Mutating a minibinder against a PepSY-like domain protein

The target is a beta-lactamase-inhibitor-like PepSY-like domain-containing protein from Gammaproteobacteria: MHKLLLSLCLIFLSISANAEKIGKEGIPTTIMDQIYKKHPNALDFAAEKKSHFAQELLKIYYKEGEEKFVDYYRTDGHFFVSGLIIAADDMMFTDSKEKLKADFKDYHVKQAVLVVNPNGAGEEFDVVLETGGKSWNVLIDKKGNLEKTEVE

The starting binder has 89 residues: MSLREKIEFYLEKSHNYESFVENVEKVLPLFIENVDGDDSIIQKKILKLMKKFFKFVRKGPNSKNLEEKMAEIKQTILDIADAFEEKQQ

Co-folded model of the target and the binder:
Amino acid sequence: MHKLLLSLCLIFLSISANAEKIGKEGIPTTIMDQIYKKHPNALDFAAEKKSHFAQELLKIYYKEGEEKFVDYYRTDGHFFVSGLIIAADDMMFTDSKEKLKADFKDYHVKQAVLVVNPNGAGEEFDVVLETGGKSWNVLIDKKGNLEKTEVE
Amino acid sequence: MSLREKIEFYLEKSHNYESFVENVEKVLPLFIENVDGDDSIIQKKILKLMKKFFKFVRKGPNSKNLEEKMAEIKQTILDIADAFEEKQQ
């Protein structure tokens, strides 16, 4: 009875950790056409809805060559900005790691996206991190200033 | 002075690790402020440059193949400058 209960808990944890991704077939064809027109060798599409940059966006993940990109589209299908997945250790442009440690203490970076935002701070990091069983979206600008929102 | 000329000015002043890092940090805003908001092709070139540069900074001034990596980043910068010029023609 205890082993069966533990197995059920592990299953639920796995399901929760993998929720929210949209497969390629759920991406609007107008967005797919725009990406394929400019990036005909793009592969491994997935998507995710997110409130970010003060608006509702669709984050489009895809691979091109060795690079993993994240394009941000508005819900009306217009392109907003481009991002590139980077290693957390490569966030060297600012003292952002020390500021993350001060705010979150023992955290784990799930994803770091380098963003070119011509309409904002220019160079930004869009970060997903976990601490204390909770997930956070953190936007970090070039100066290391943080804007954070708890996901759950 | 043209975007290309400003970039060449900074690259010619980049003789060691410290001057290289300083001058590339001045080049990046020039690219970002001049790229069109809907130009995902040039934006992705800038993103790849920034990824290379951040890794170079993380590895520091005593890393193996320092001069080769500086030359690779300089060439990537020049390729992006070429992309801007091709769009203007």

The site is largely a face of beta strands, with a hydrophobic centre at target Leu84, Leu114 and Val116. On one side, target His39, Tyr62, Phe69 and Asp71 form an aromatic and polar patch; on the other, Phe93 and Phe125 lead toward the acidic Asp89 and Asp90. The binder lays helix 3 across this face, with Lys44 at the polar patch, Leu47 in the centre, and Phe54 and Arg58 at the far end. Helix 2 and the following loop add contacts at the edge.

All structures and changes in binding described here are computed, and none has been checked by experiment. Each mutant is made from the best binder so far, called the reference, and compared with it.

1. I41V shortens a helix 3 residue that rests against target Lys38. The calculation finds essentially no difference, and the reference stays. Val41 touches target His39 instead, so either branched side chain seems adequate here.

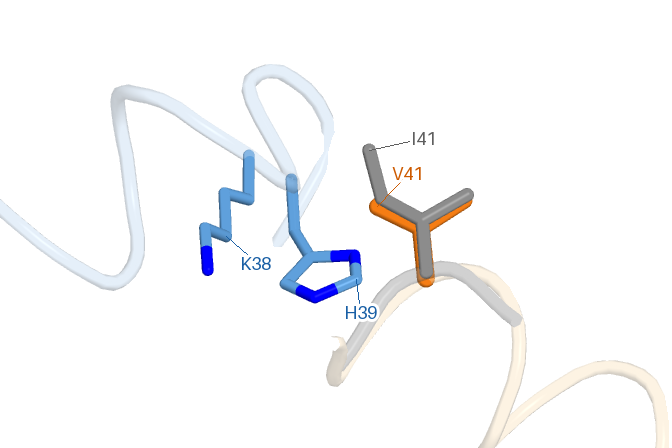
I41V beside target Lys38 and His39, with the old side chain gray, the new one orange and target residues blue. The close-ups each come from a single predicted structure, whose polar contacts are dashed; the text counts only contacts that most of the models share.

2. Q43M/K44S/M50Y/K51E alters helix 3. Gln43 hydrogen-bonds to the target's Ser82 backbone, Met50 touches its Leu114 and Glu123, and Lys44 and Lys51 pair with its Asp71 and Glu67, respectively. The mutant is disfavored by the calculation. Tyr50 gains a hydrogen bond to target Glu123, but Ser44 reaches only target His39, and both salt bridges disappear. Those losses may outweigh the gain, though no single mutation can be blamed.

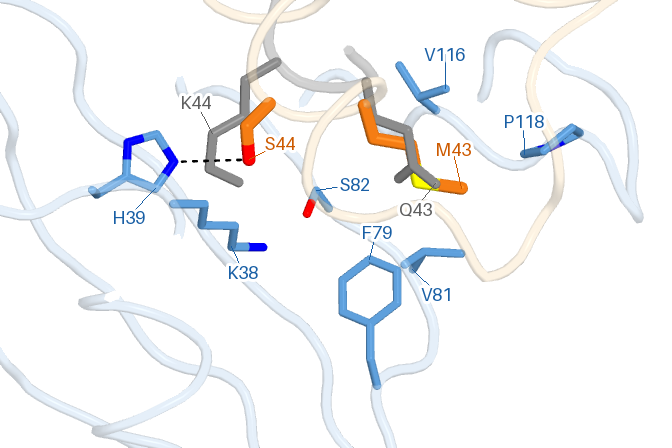
K44S and Q43M near target His39, Phe79, Ser82 and Pro118.

3. E25K reverses a charge on helix 2, where Glu25 only grazes target Lys142. Predicted binding is about the same, and the mutation is not kept. Lys25 makes no lasting contact, which suggests that this position contributes little.

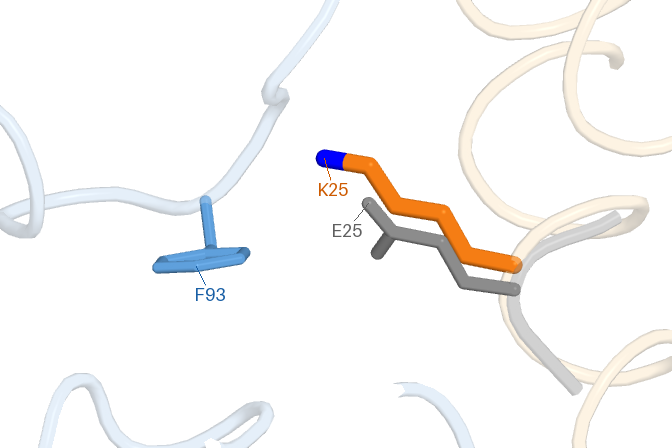
E25K shown with target Phe93.

4. L28K/D38G/I41L/K51F replaces Leu28, which brushes target Glu123; Asp38 and Ile41, which contact target Lys38; and Lys51, the partner of target Glu67. Together these are predicted to impair binding. Lys28 now pairs with target Glu123, and binder Lys48 takes over the bridge to Glu67. However, the backbone hydrogen bond to target Lys38 goes, as does the bond from binder Ser40 to target His39. A loosened entry into helix 3 is one possible cause.

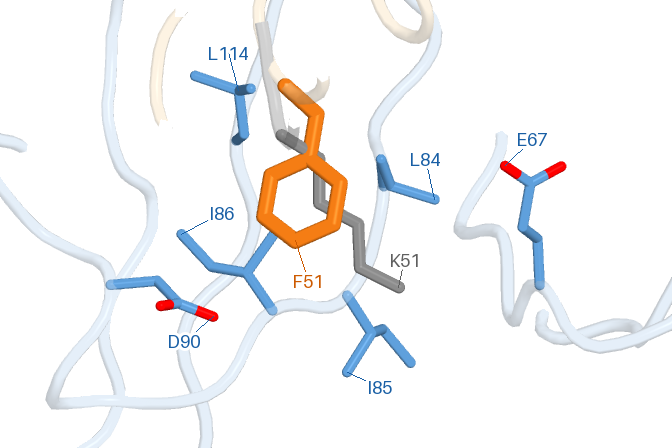
K51F among target Glu67, Leu84, Ile86 and Asp90.

5. K51A alone cuts back the lysine that bridges to target Glu67 and lies along Leu84 and Ile86. By the score it is level with the reference, which stands. Ala51 scarcely reaches the target, while binder Arg58 gains packing against target Asp90. The Glu67 bridge appears dispensable, so its loss alone is unlikely to explain mutant 2.

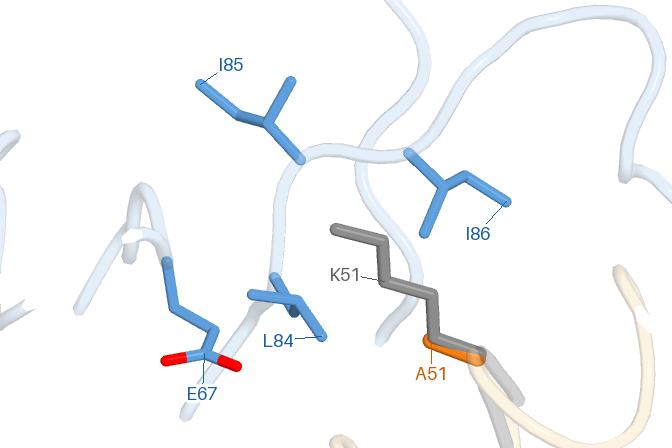
K51A beside target Glu67, Leu84 and Ile86.

6. K44H changes the residue at the polar patch, where Lys44 lies against target His39, Tyr62 and Phe69, hydrogen-bonds to Tyr62 and Ser82, and pairs with Asp71. The calculation favors this mutant, and it becomes the reference. His44 keeps the same aromatic neighbours and hydrogen-bonds to target Tyr62 and Asp71. A compact polar ring plausibly fits among those rings better than a flexible lysine, while still giving the aspartate a partner.

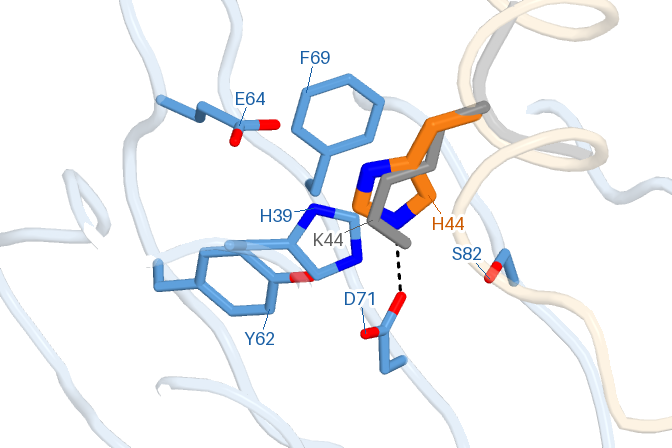
K44H among target His39, Tyr62, Phe69, Asp71 and Ser82.

7. D39R reverses the charge of a loop residue in marginal contact with target Phe79. The result is inferior by the score. Arg39 is just as peripheral, and binder Lys51, some way off, loses its packing against target Glu67. The contacts do not readily explain the decline.

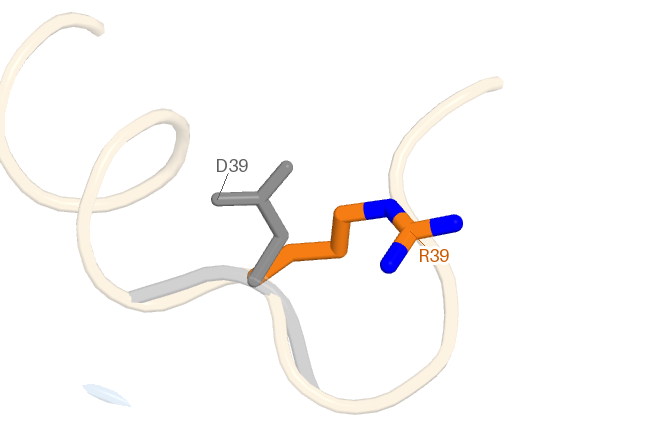
D39R, with no target residue close enough to draw.

8. L47W enlarges the central leucine, which sits over target Phe69, Ser82 to Leu84, and Leu114 to Val116. It is predicted to impair binding severely. The complex can no longer be modelled reliably, so new contacts cannot be assigned. Most likely the indole is too large to let helix 3 lie against the strands.

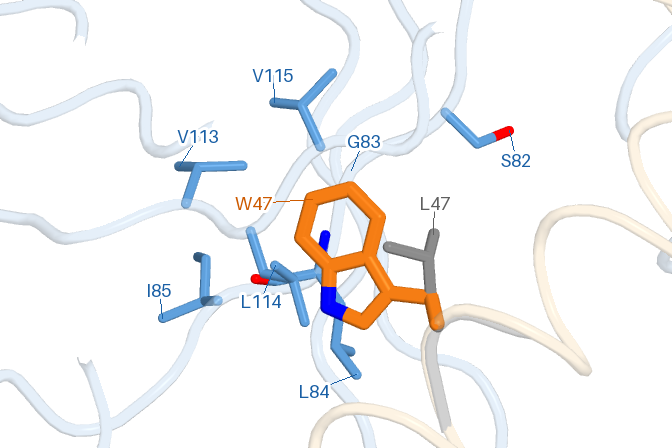
L47W laid onto the reference pose, near target Gly83, Leu84 and Leu114.

9. F84L changes binder Phe84, on helix 4 and without persistent target contact. The calculation is indifferent, and the reference is retained. The leucine also stays clear of the target, presumably why it matters so little.

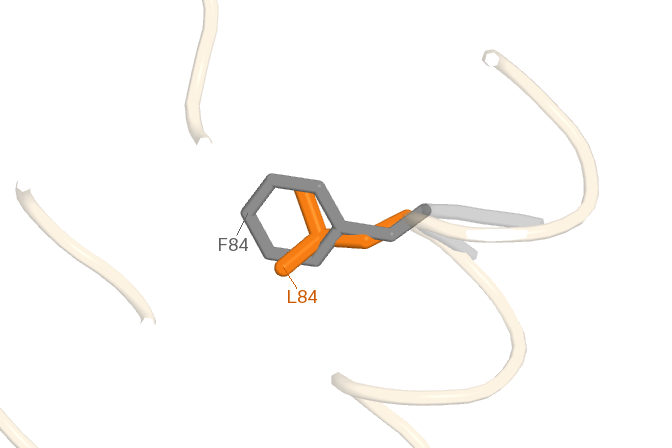
F84L in the binder, with no target residue near enough to show.

10. L28Y/Q43E/L47V/R58M alters peripheral Leu28, central Leu47, Gln43 at target Phe79 and Ser82, and Arg58, which pairs with target Asp90. The set is strongly disfavored by the calculation, and no dependable binding geometry emerges. A smaller central side chain and removal of the charge facing Asp90 could both contribute, but their effects cannot be separated.

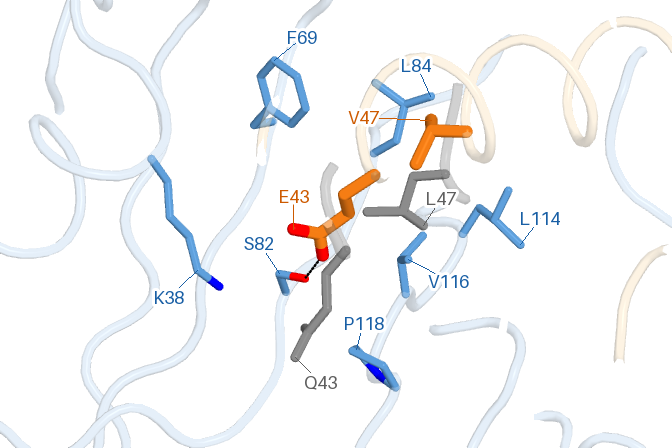
L47V and Q43E near target Phe69, Ser82, Leu84, Leu114 and Val116.

11. G37P puts proline in the loop before helix 3, where Gly37 skims target Phe79, Phe80 and Pro118. Predicted binding hardly moves, and glycine stays. Pro37 meets target Asn119 while binder Ile32 leaves target Glu123, perhaps an even trade.

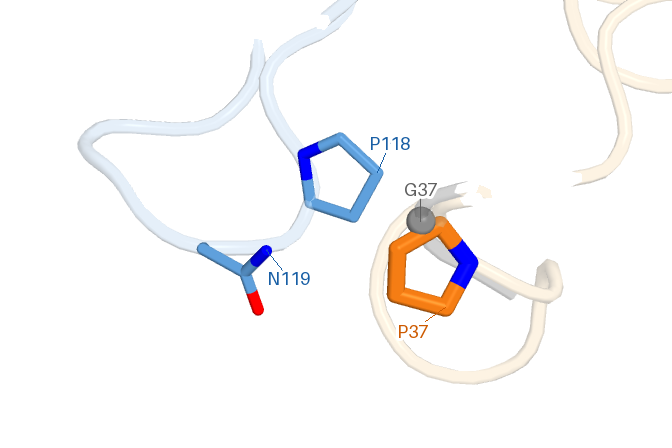
G37P beside target Pro118 and Asn119.

12. E25V/H44V/K48N/M50Y replaces unengaged Glu25, His44 at the polar patch, Lys48 against target Glu67 and Phe69, and Met50 against target Leu114 and Glu123. This mutant is far inferior by the score. Tyr50 again hydrogen-bonds to target Glu123, but Val44 and Asn48 make only glancing contact, and the bonds to target Lys38 and His39 vanish. Vacating the polar patch is the likeliest cause, although H44V is not tested alone.

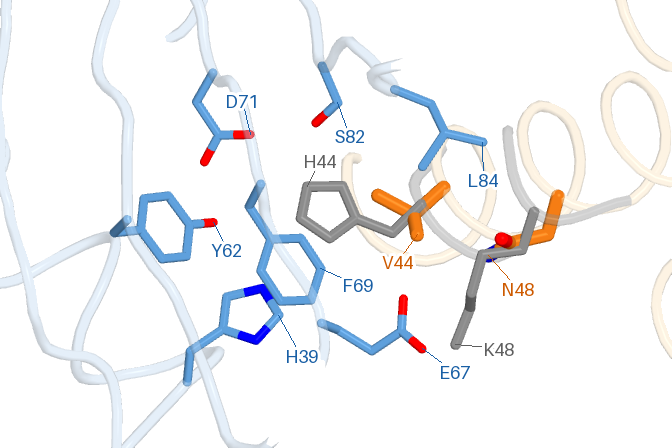
H44V and K48N near target His39, Tyr62, Glu67, Phe69 and Asp71.

13. I7V/P29D/Q43I/M50I changes Ile7 on helix 1 and Pro29 on helix 2, neither in steady contact, plus Gln43 at target Phe79 and Ser82 and Met50 at target Leu114 and Glu123. The combination is predicted to improve binding and becomes the reference. Asp29 pairs with target Lys142, Ile43 takes over target Val116 from binder Ile32, Ile50 keeps the methionine's partners, and Val7 remains off the interface. Binder His44 also gains a hydrogen bond to target Ser82, and binder Lys55 a salt bridge to target Asp90. Added charge pairs and better seating of helix 3 may both help, but no mutation is isolated.

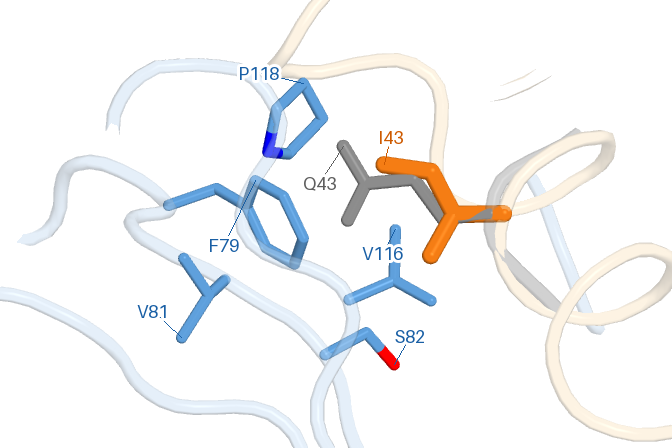
Q43I near target Phe79, Ser82, Val116 and Pro118.

14. I32V/I41Q/L47V/K51E alters Ile32 at target Pro118, Gly122 and Glu123, Ile41 at target Lys38, central Leu47, and Lys51 at target Glu67. The calculation disfavors it. Gln41 gains a hydrogen bond to the target's Lys38 backbone, but Val47 no longer reaches target Ser82 or Val115, and Glu51 sits near the like charge of target Asp90. Thinner central packing and repulsion are both plausible costs. Since a bound pose survives here, L47V alone probably does not account for mutant 10.

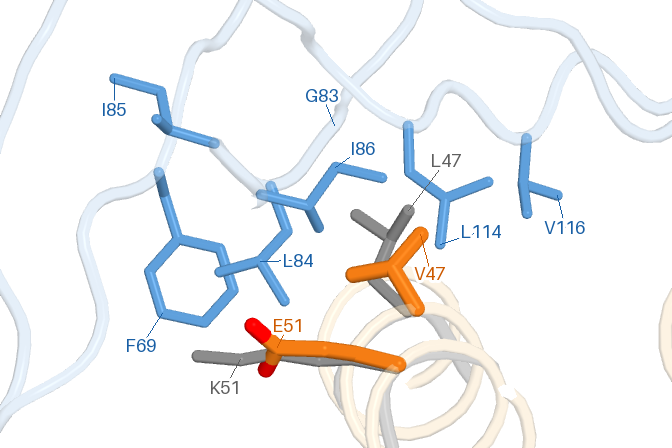
L47V and K51E near target Phe69, Leu84, Ile86, Leu114 and Val116.

15. S40Q/L47Y/I50V/R58I runs along helix 3, replacing Ser40, which hydrogen-bonds to target His39, central Leu47, Ile50 at target Leu114 and Glu123, and Arg58, the partner of target Asp90. Binding is predicted to be greatly impaired, and the binder cannot be placed with confidence. By analogy with L47W, the bulky tyrosine is the main suspect, though the other mutations may add to the damage.

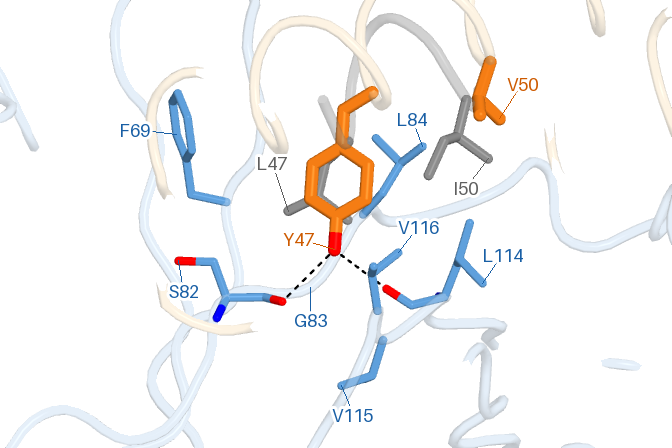
L47Y and I50V near target Phe69, Leu84, Leu114 and Val116.

The best design is mutant 13, which carries I7V/P29D/Q43I/K44H/M50I relative to the start. It is far superior to the start by the score, and its interface is predicted with confidence: MSLREKVEFYLEKSHNYESFVENVEKVLDLFIENVDGDDSIIIHKILKLIKKFFKFVRKGPNSKNLEEKMAEIKQTILDIADAFEEKQQ

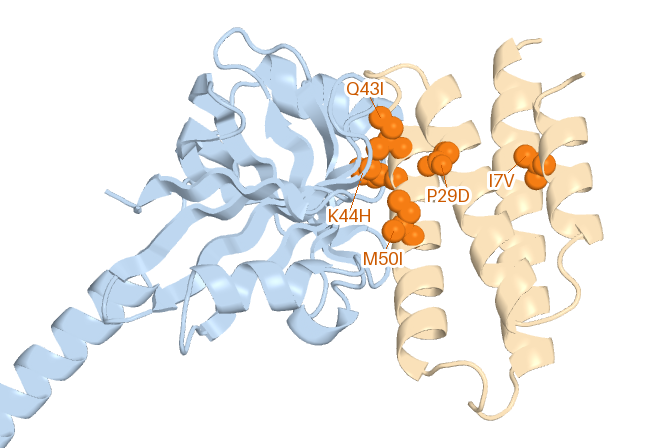
The final complex, with the target pale blue, the binder pale orange and side chains that differ from the start as orange spheres.

The predictions favor a helix lying across the target's strands, with a medium-sized aliphatic side chain at its centre. Leucine suits binder position 47: tryptophan alone is strongly disfavored, and every combination containing tyrosine or valine there loses ground. At position 44 they favor histidine over lysine, apparently because it both fits among aromatic rings and hydrogen-bonds to target Tyr62 and Asp71.

Around these anchors, the favored design places hydrophobic Ile43, Ile50 and Phe54 against the target surface formed by Val116, Leu114, Phe93 and Phe125. It also matches charges at the rim, with binder Asp29 facing target Lys142 and binder Lys55 and Arg58 facing target Asp90, though none of these is tested singly. Binder positions 25, 37, 41, 51 and 84 each tolerate the single substitution tried.

The calculations argue against bulky rings at binder position 47 and arginine at 39. More tentatively, since the evidence comes from combined mutations, they argue against short side chains at 44, an acid at 51, and losing the hydrogen bonds to target Lys38 and His39.